A minibinder for bacterial 2-C-methyl-D-erythritol 2,4-cyclodiphosphate synthase: replacements at the interface

The site on this enzyme poses a mixed chemical problem. A small greasy patch of leucine, valine and isoleucine sits among charged glutamates and arginines, with tyrosines along one edge and glycine-rich stretches along another. A binder has to bury the greasy part, satisfy the charges and exposed backbone around it, and come close to the glycines without clashing. The target, 2-C-methyl-D-erythritol 2,4-cyclodiphosphate synthase, belongs to a bacterial route to isoprenoid precursors. Nothing here was measured at the bench: the structures and the outcomes alike are computed.

Target sequence: MRIGTGYDVHRLTEDRKLILGGVEIPYEKGLLGHSDADVLLHAIMDALLGAAALGDIGRHFPDTDEAYKGASSMKLLERVGELVARELYVISNIDATVIAQRPKLAPYIEEMRDNVAGALGIRKDQVNIKATTEEGLGFTGSGQGIAAQAAACLETIANYSYEPRLEQERESGGPGCASCSGCPRQSGQ

Starting binder, 88 residues: MSRLLREARALHRLFKFYVRRGLLTKATLRQLFFLIKALVERFRDDGDDDDDDDEELRYYFRRFRRYYRRYSDNNSEYHRVFRRYLFR

Structure prediction before any mutation:
């Protein structure tokens, strides 16, 4: 089991679209940044890269790389999923928090979960997204910016548990029983 | 090599689980194929002599190629990857 975390923050400003988790959210301000400034996806990407010990977003998508200039954060997330898979890791789960005083994010959470799961090729039940305020305190509480944090858990393919308890109980009685009919070389191992 | 074989067996079980549960989408198939690519690259980099582990690994790689042929619906980058890494 490997764990990584990510954190990102962007300033709210006039005349920008607000995009979080790949969802355009109606609001009077949006996030300032070089890209679509999707602070939630950036935190998730850093968590995934961190869990794989692959550095951070800036290492893989520097501003000087023309190959990703203008690319959406959803496209970068797909690429991070590929980088993680190249290390023979599967994503066990993701838990993320958006820290925003306004707007209310509850109506958009399920679409954000769908977008993240779709980009990474995982199930929706592996992605949790929640929102909270700062109680009117600090730059998020005063409405100056939005922050996000994320945690990601990676497993090797062999250790990955996806439908564990009933299937593990049945197989504990002997993977060499009826299940070995599909393995031509089981006697060698 | 025994680590590579464990991962290949596990990936084969994961593929079967996705098929059985109706979870095989364009996105999940893409993720599974990146895992296959990573296994194939490590097998080629290992370069060891033919033994029982190598034969069983080649069996799983042939199974993964069959999954790709059956469930892929495009002539995309994934098809080219399999041709480069799995075909003779």
């Amino acid at each position: 089991m490997r764990i990584g975390t990510g954190y990102d923050v962007h300033r709210l400003t006039e005349d920008r679209k607000l995009i979080l988790g790949g969802v355009e959210i109606p609001y009077e301000k949006g996030l300032l940044g070089h890209s679509d400034a999707d602070v939630l996806l950036h935190a998730i990407m850093d968590a995934l890269l961190g869990a794989a010990a692959l550095g951070d977003i800036g290492r893989h998508f520097p501003d000087t790389d023309e190959a990703y200039k203008g690319a959406s954060s959803m496209k970068l997330l797909e690429r991070v999923g590929e980088l993680v898979a190249r290390e023979l890791y599967v994503i066990s789960n993701i838990d993320a928090t958006v820290i925003a005083q306004r707007p209310k994010l509850a109506p958009y959470i399920e679409e954000m979960r769908d977008n993240v799961a779709g980009a990474l090729g995982i199930r929706k039940d592996q992605v949790n997204i929640k929102a909270t305020t700062e109680e009117g305190l600090g730059f998020t509480g005063s409405g100056q910016g939005i922050a996000a944090q994320a945690a990601a858990c990676l497993e090797t393919i062999a250790n990955y548990s996806y439908e564990p308890r009933l299937e593990q109980e049945r197989e504990s009685g002997g993977p060499g029983c009826a299940s070995c009919s599909g393995c031509p070389r089981q006697s060698g191992q | 090599m025994s680590r590579l074989l464990r991962e290949a067996r596990a990936l084969h079980r994961l593929f079967k689980f996705y098929v059985r549960r109706g979870l095989l989408t364009k996105a999940t198939l893409r993720q599974l194929f990146f895992l296959i690519k990573a296994l194939v690259e490590r097998f080629r980099d290992d370069g060891d002599d033919d033994d029982d582990d190598d034969e069983e690994l080649r069996y799983y790689f042939r199974r993964f190629r069959r999954y790709y042929r059956r469930y892929s619906d495009n002539n995309s980058e994934y098809h080219r990857v399999f041709r480069r890494y799995l075909f003779r």

The starting binder was modelled as three helices, with the first two making the contacts. In helix 2, L35 packed against the target's A85, L88, V90 and I157. In helix 1, E7, A10 and L11 met the target's I157, while L14 and F17 lay by its tyrosines. Each variant below was compared with the working design, meaning the best one so far.

The first variant carried two replacements, F17K in helix 1 and Q31V in helix 2. F17 had packed on the target's Y162 and E163, and Q31 on its G121. The variant underperformed in silico by a wide margin, and the starting binder remained the working design. K17 came only loosely near Y160, while V31 packed on A85, L88, V90 and I157 in a different pose. The greasy valine may have favored another way of docking, though the two replacements cannot be separated.

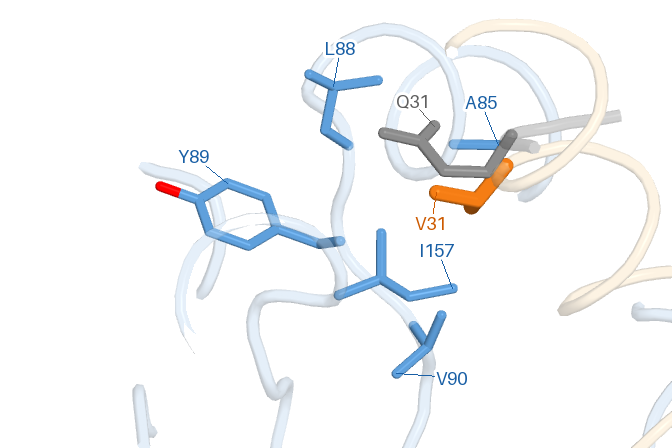
Q31V, with the old binder laid onto the new pose, near the target's A85, L88, Y89, V90 and I157; the old side chain is gray, the new one orange and the target's residues blue. Here and below, any dashes link polar atoms that lie close in one sampled model; some don't hold up in repeat predictions, and the text doesn't count them.

Next came R42E in helix 2 with Y59E in helix 3. The R42 side chain had hydrogen-bonded to the backbone of the target's R86 and packed on L88; Y59 had no steady contact. The predicted effect was negative, and the pair was not kept. E42 held only a weak contact with L88. The likely cause was the loss of arginine's hydrogen bond and much of its packing.

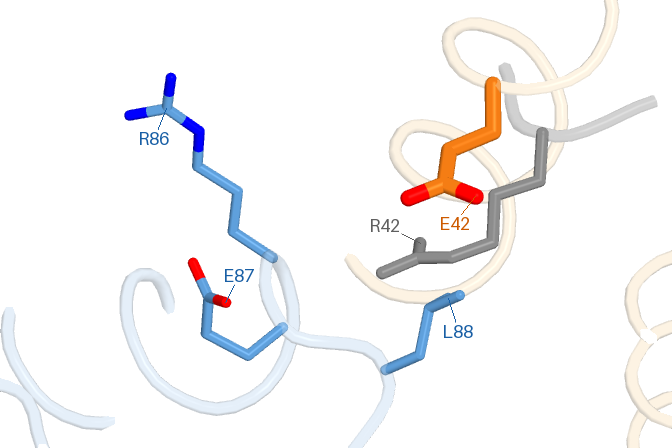
R42E beside the target's R86, E87 and L88.

R42S tested the same binder position alone, against the same working design. This variant, too, was inferior by the score and was set aside. S42 merely grazed the target's L88, and the binder's L35 lost its packing on that leucine as the pose shifted. Serine is probably too short to replace arginine's reach here, and this time no second replacement clouds the reading.

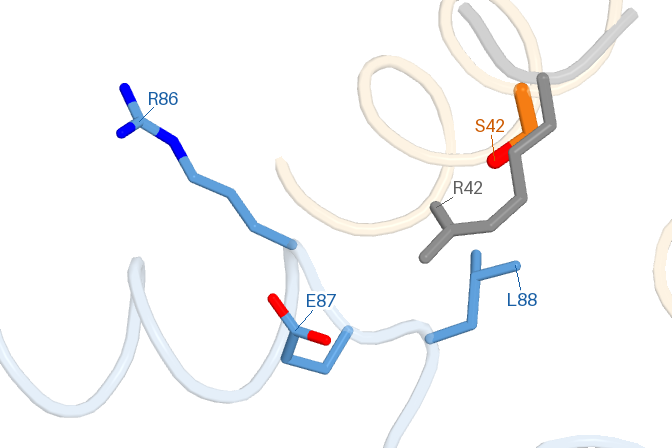
R42S beside the target's R86, E87 and L88.

L39M replaced one greasy helix 2 side chain with another. L39 had packed on the target's L88. Predicted affinity stayed about level, so the leucine was retained. M39 still packed on L88 despite a small shift in pose, which fits the similar size and greasiness of the two side chains.

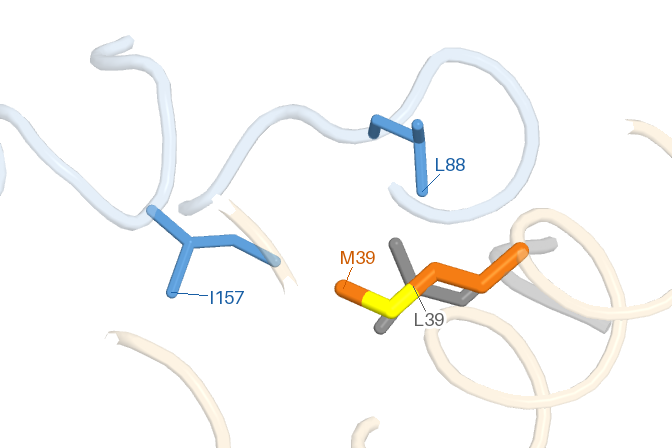
L39M near the target's L88 and I157.

R13K in helix 1 was joined by E55D in helix 3. R13 had only a slight contact with the target's Y162, and E55 had no steady one. The variant scored on a par with the working design, which was left unchanged. K13 kept the same slight contact and D55 still made none. Both replacements preserved charge, so little change was to be expected.

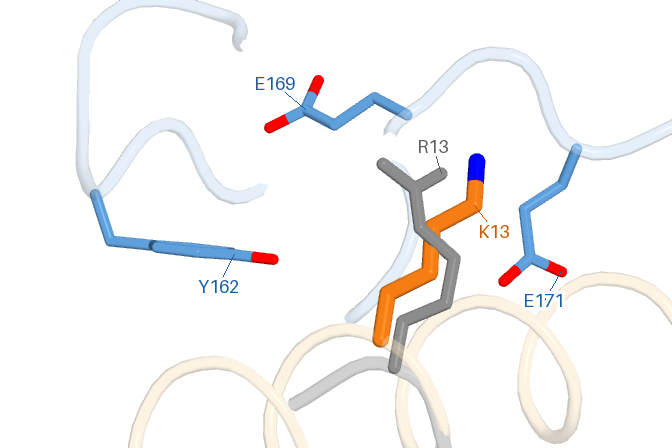
R13K near the target's Y162, E169 and E171.

A38L in helix 2 was combined with D52Q. A38 had packed on the target's R86 and L88, whereas D52 had no steady contact. The variant did far worse in the predictions and was dropped. The model gave no reliable placement for the complex, so there are no new contacts to read. Leucine's extra bulk may have been too much for the space alanine filled, but D52Q was present as well.

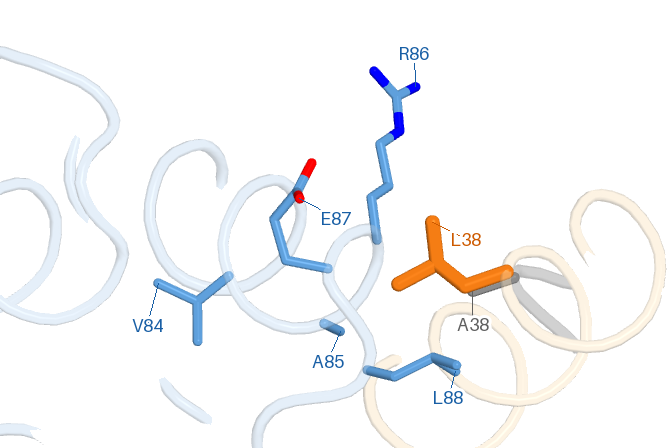
A38L, laid onto the earlier design's pose, near the target's V84, A85, R86, E87 and L88.

T28I was a single replacement in helix 2, where T28 had packed on the target's G121. It outperformed the working design in silico and took its place. I28 packed on both G121 and I122. Elsewhere in the binder, Y18 gained packing on the target's R123 as L23 lost it, while the side chains of R30 and Q31 formed hydrogen bonds to the backbone of G118 and G81 respectively. Isoleucine's larger greasy surface probably suited this spot better than threonine's.

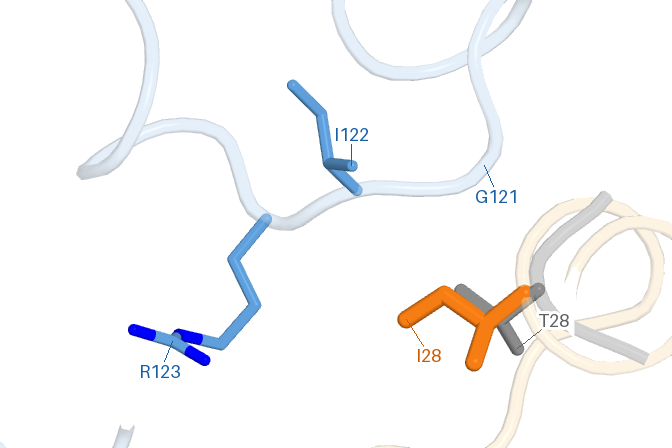
T28I near the target's G121, I122 and R123.

With I28 in place, E7D in helix 1 was tried together with A27V in helix 2. The E7 side chain had hydrogen-bonded to the backbone of the target's I157 and A158 and packed on I157; A27 had packed on G118. Predicted affinity fell sharply, and neither replacement was carried forward. D7 kept its packing on I157 but lost the hydrogen bonds, and V27 had only loose contact with G118 and G121. Aspartate's shorter side chain may explain the lost bonds, but the share of each replacement in the result is unknown.

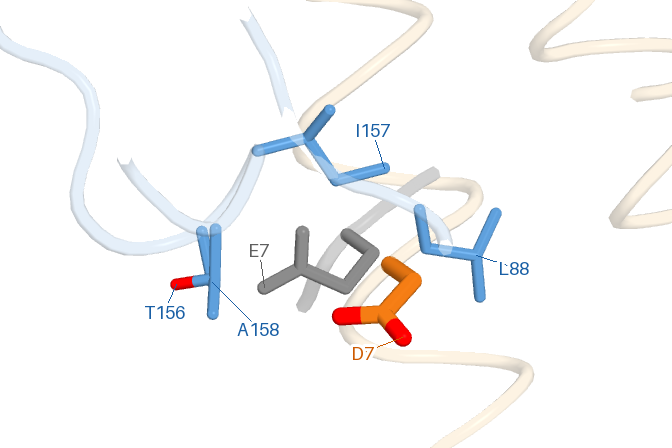
E7D near the target's L88, T156, I157 and A158.

The following variant joined Y18W in helix 1 to I28T, which restored the original threonine in helix 2. Y18 had packed on the target's R123, and I28 on G121 and I122. The variant was much inferior by the score, so Y18 and I28 stayed. W18 had no steady contact, T28 lay only lightly against G121, and Q31 lost its hydrogen bond to the backbone of G81. Less greasy contact at position 28 is a plausible contributor, in line with the earlier T28I result.

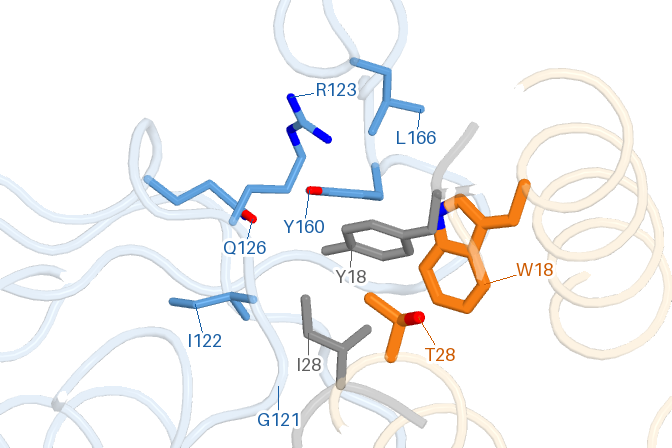
I28T and Y18W near the target's G121, I122, R123, Q126, Y160 and L166.

A27G was then paired with E55R. A27 had packed on the target's G118, while E55, in helix 3, had no steady contact. The predicted effect was positive, and this variant became the working design. G27 made only light contact with G118 and G121, but nearby R30 gained packing on E78, and Q31 on G81. The smaller glycine may have let its neighbors settle better, although E55R cannot be ruled out as a contributor.

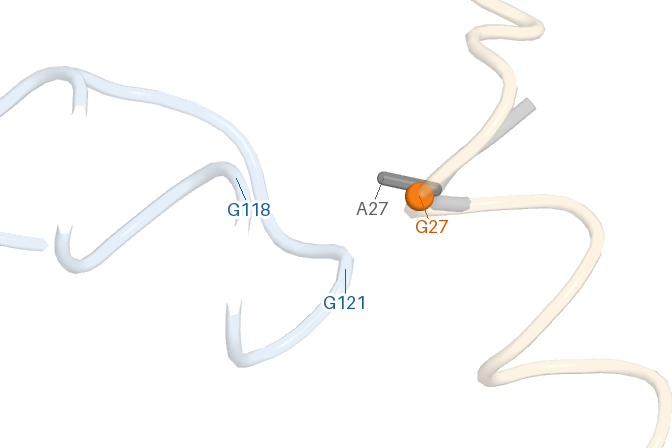
A27G near the target's G118 and G121.

A10G, in helix 1, was tried on its own. A10 had packed on the target's I157 and A158. The variant underperformed in silico, and the alanine was kept. G10 only brushed I157, and E7 lost its hydrogen bonds to the backbone of I157 and A158. New contacts made by E7, R13 and L14 did not make up for this in the prediction. The missing methyl group probably weakened the packing here.

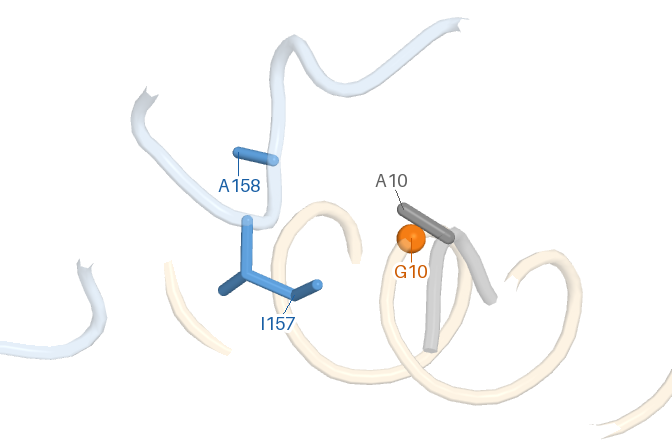
A10G near the target's I157 and A158.

R30W replaced a charged helix 2 side chain with a large aromatic one. R30 had packed on the target's E78 and hydrogen-bonded to the backbone of G118 and A119. Predicted affinity dropped heavily, and the replacement was rejected. W30 formed a hydrogen bond with E82 instead, while Q31 lost its bond to the backbone of G81. Tryptophan lacks arginine's positive charge, a likely handicap beside acidic E78.

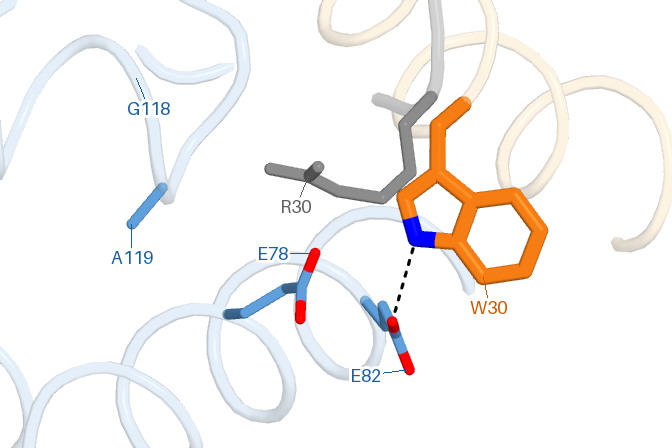
R30W near the target's E78, E82, G118 and A119.

A38G came with F64W. A38 had packed on the target's R86 and L88, and F64, in helix 3, had no steady contact. The pair was inferior by the score, leaving the working design as it was. G38 only skimmed R86 and L88. Salt bridges appeared from the binder's E41 to R86 and from R42 to E87, but Y18 and R30 lost contacts. Glycine probably left too little side chain at position 38, with F64W a remaining uncertainty.

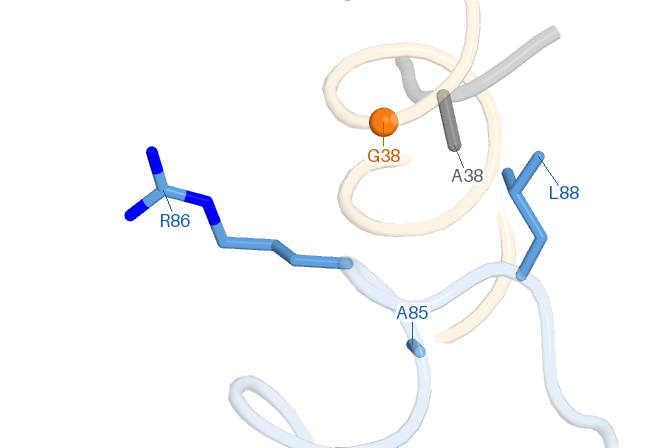
A38G near the target's A85, R86 and L88.

E7S in helix 1 and F34W in helix 2 were made together. The E7 side chain had hydrogen-bonded to the backbone of the target's I157 and A158 and packed on I157; F34 had packed on E82. The predicted effect was negative, and both original residues remained. W34 reached E78, G81, E82 and A85, yet S7 had only faint contacts, and A10, L11 and L14 each lost some packing. The loss of glutamate's longer, charged side chain may have outweighed the wider aromatic contact.

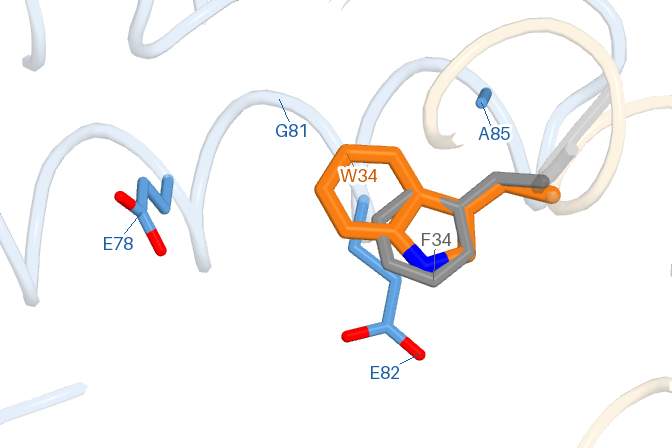
F34W near the target's E78, G81, E82 and A85.

L23A shortened a side chain in the loop between helices 1 and 2. L23 had made only a slight contact with the target's R123. Even so, the variant underperformed in silico, and L23 was retained. A23 had no steady contact and the pose shifted. So small a lost contact does not fully explain the result.

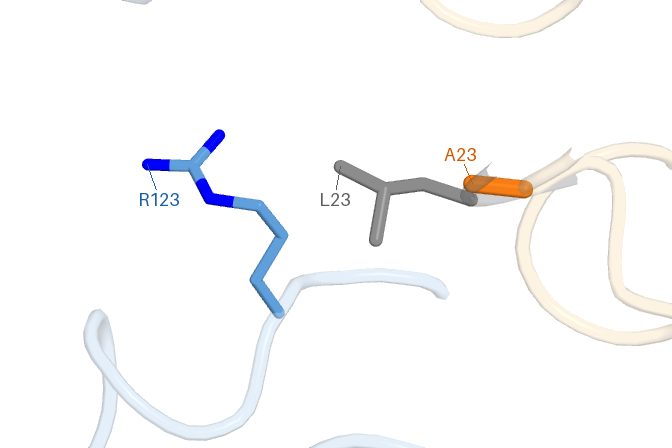
L23A near the target's R123.

The overall best was therefore the working design with T28I, A27G and E55R, predicted to bind better than the starting binder: MSRLLREARALHRLFKFYVRRGLLTKGILRQLFFLIKALVERFRDDGDDDDDDDRELRYYFRRFRRYYRRYSDNNSEYHRVFRRYLFR

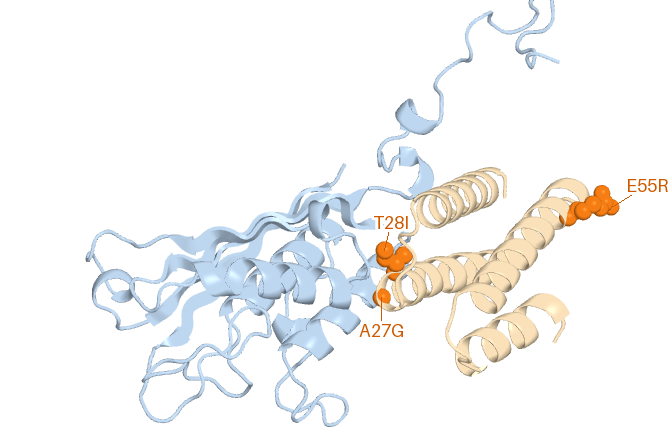
The whole final complex, with the target pale blue, the binder pale orange and the side chains that differ from the start shown as orange spheres.

What this target wants, as far as the predictions favor anything, is a greasy center held in place by well-chosen polar side chains. L35 covers the target's A85, L88, V90 and I157, and L39 adds to the packing on L88, where methionine did about as well. Position 28 favors a greasy, branched side chain such as isoleucine over threonine. Position 10 wants alanine rather than glycine, and position 38 also seems to want alanine, since both leucine and glycine fell short there, each alongside a second replacement. Position 27, close to the target's G118, appears to favor something very small.

Arginine is favored at position 42, by the backbone of R86, and at position 30, near E78 and the backbone of G118 and A119. Glutamate at position 7 looks valuable for the backbone of I157 and A158, though both of its replacements were tested in company. The things to avoid are short or acidic substitutes for R42, tryptophan in place of R30, and trimming L23. Extra bulk at positions 27 and 38 is also best avoided, with less certainty. The losses that included F17K, Q31V, Y18W or F34W cannot be pinned on any one of them.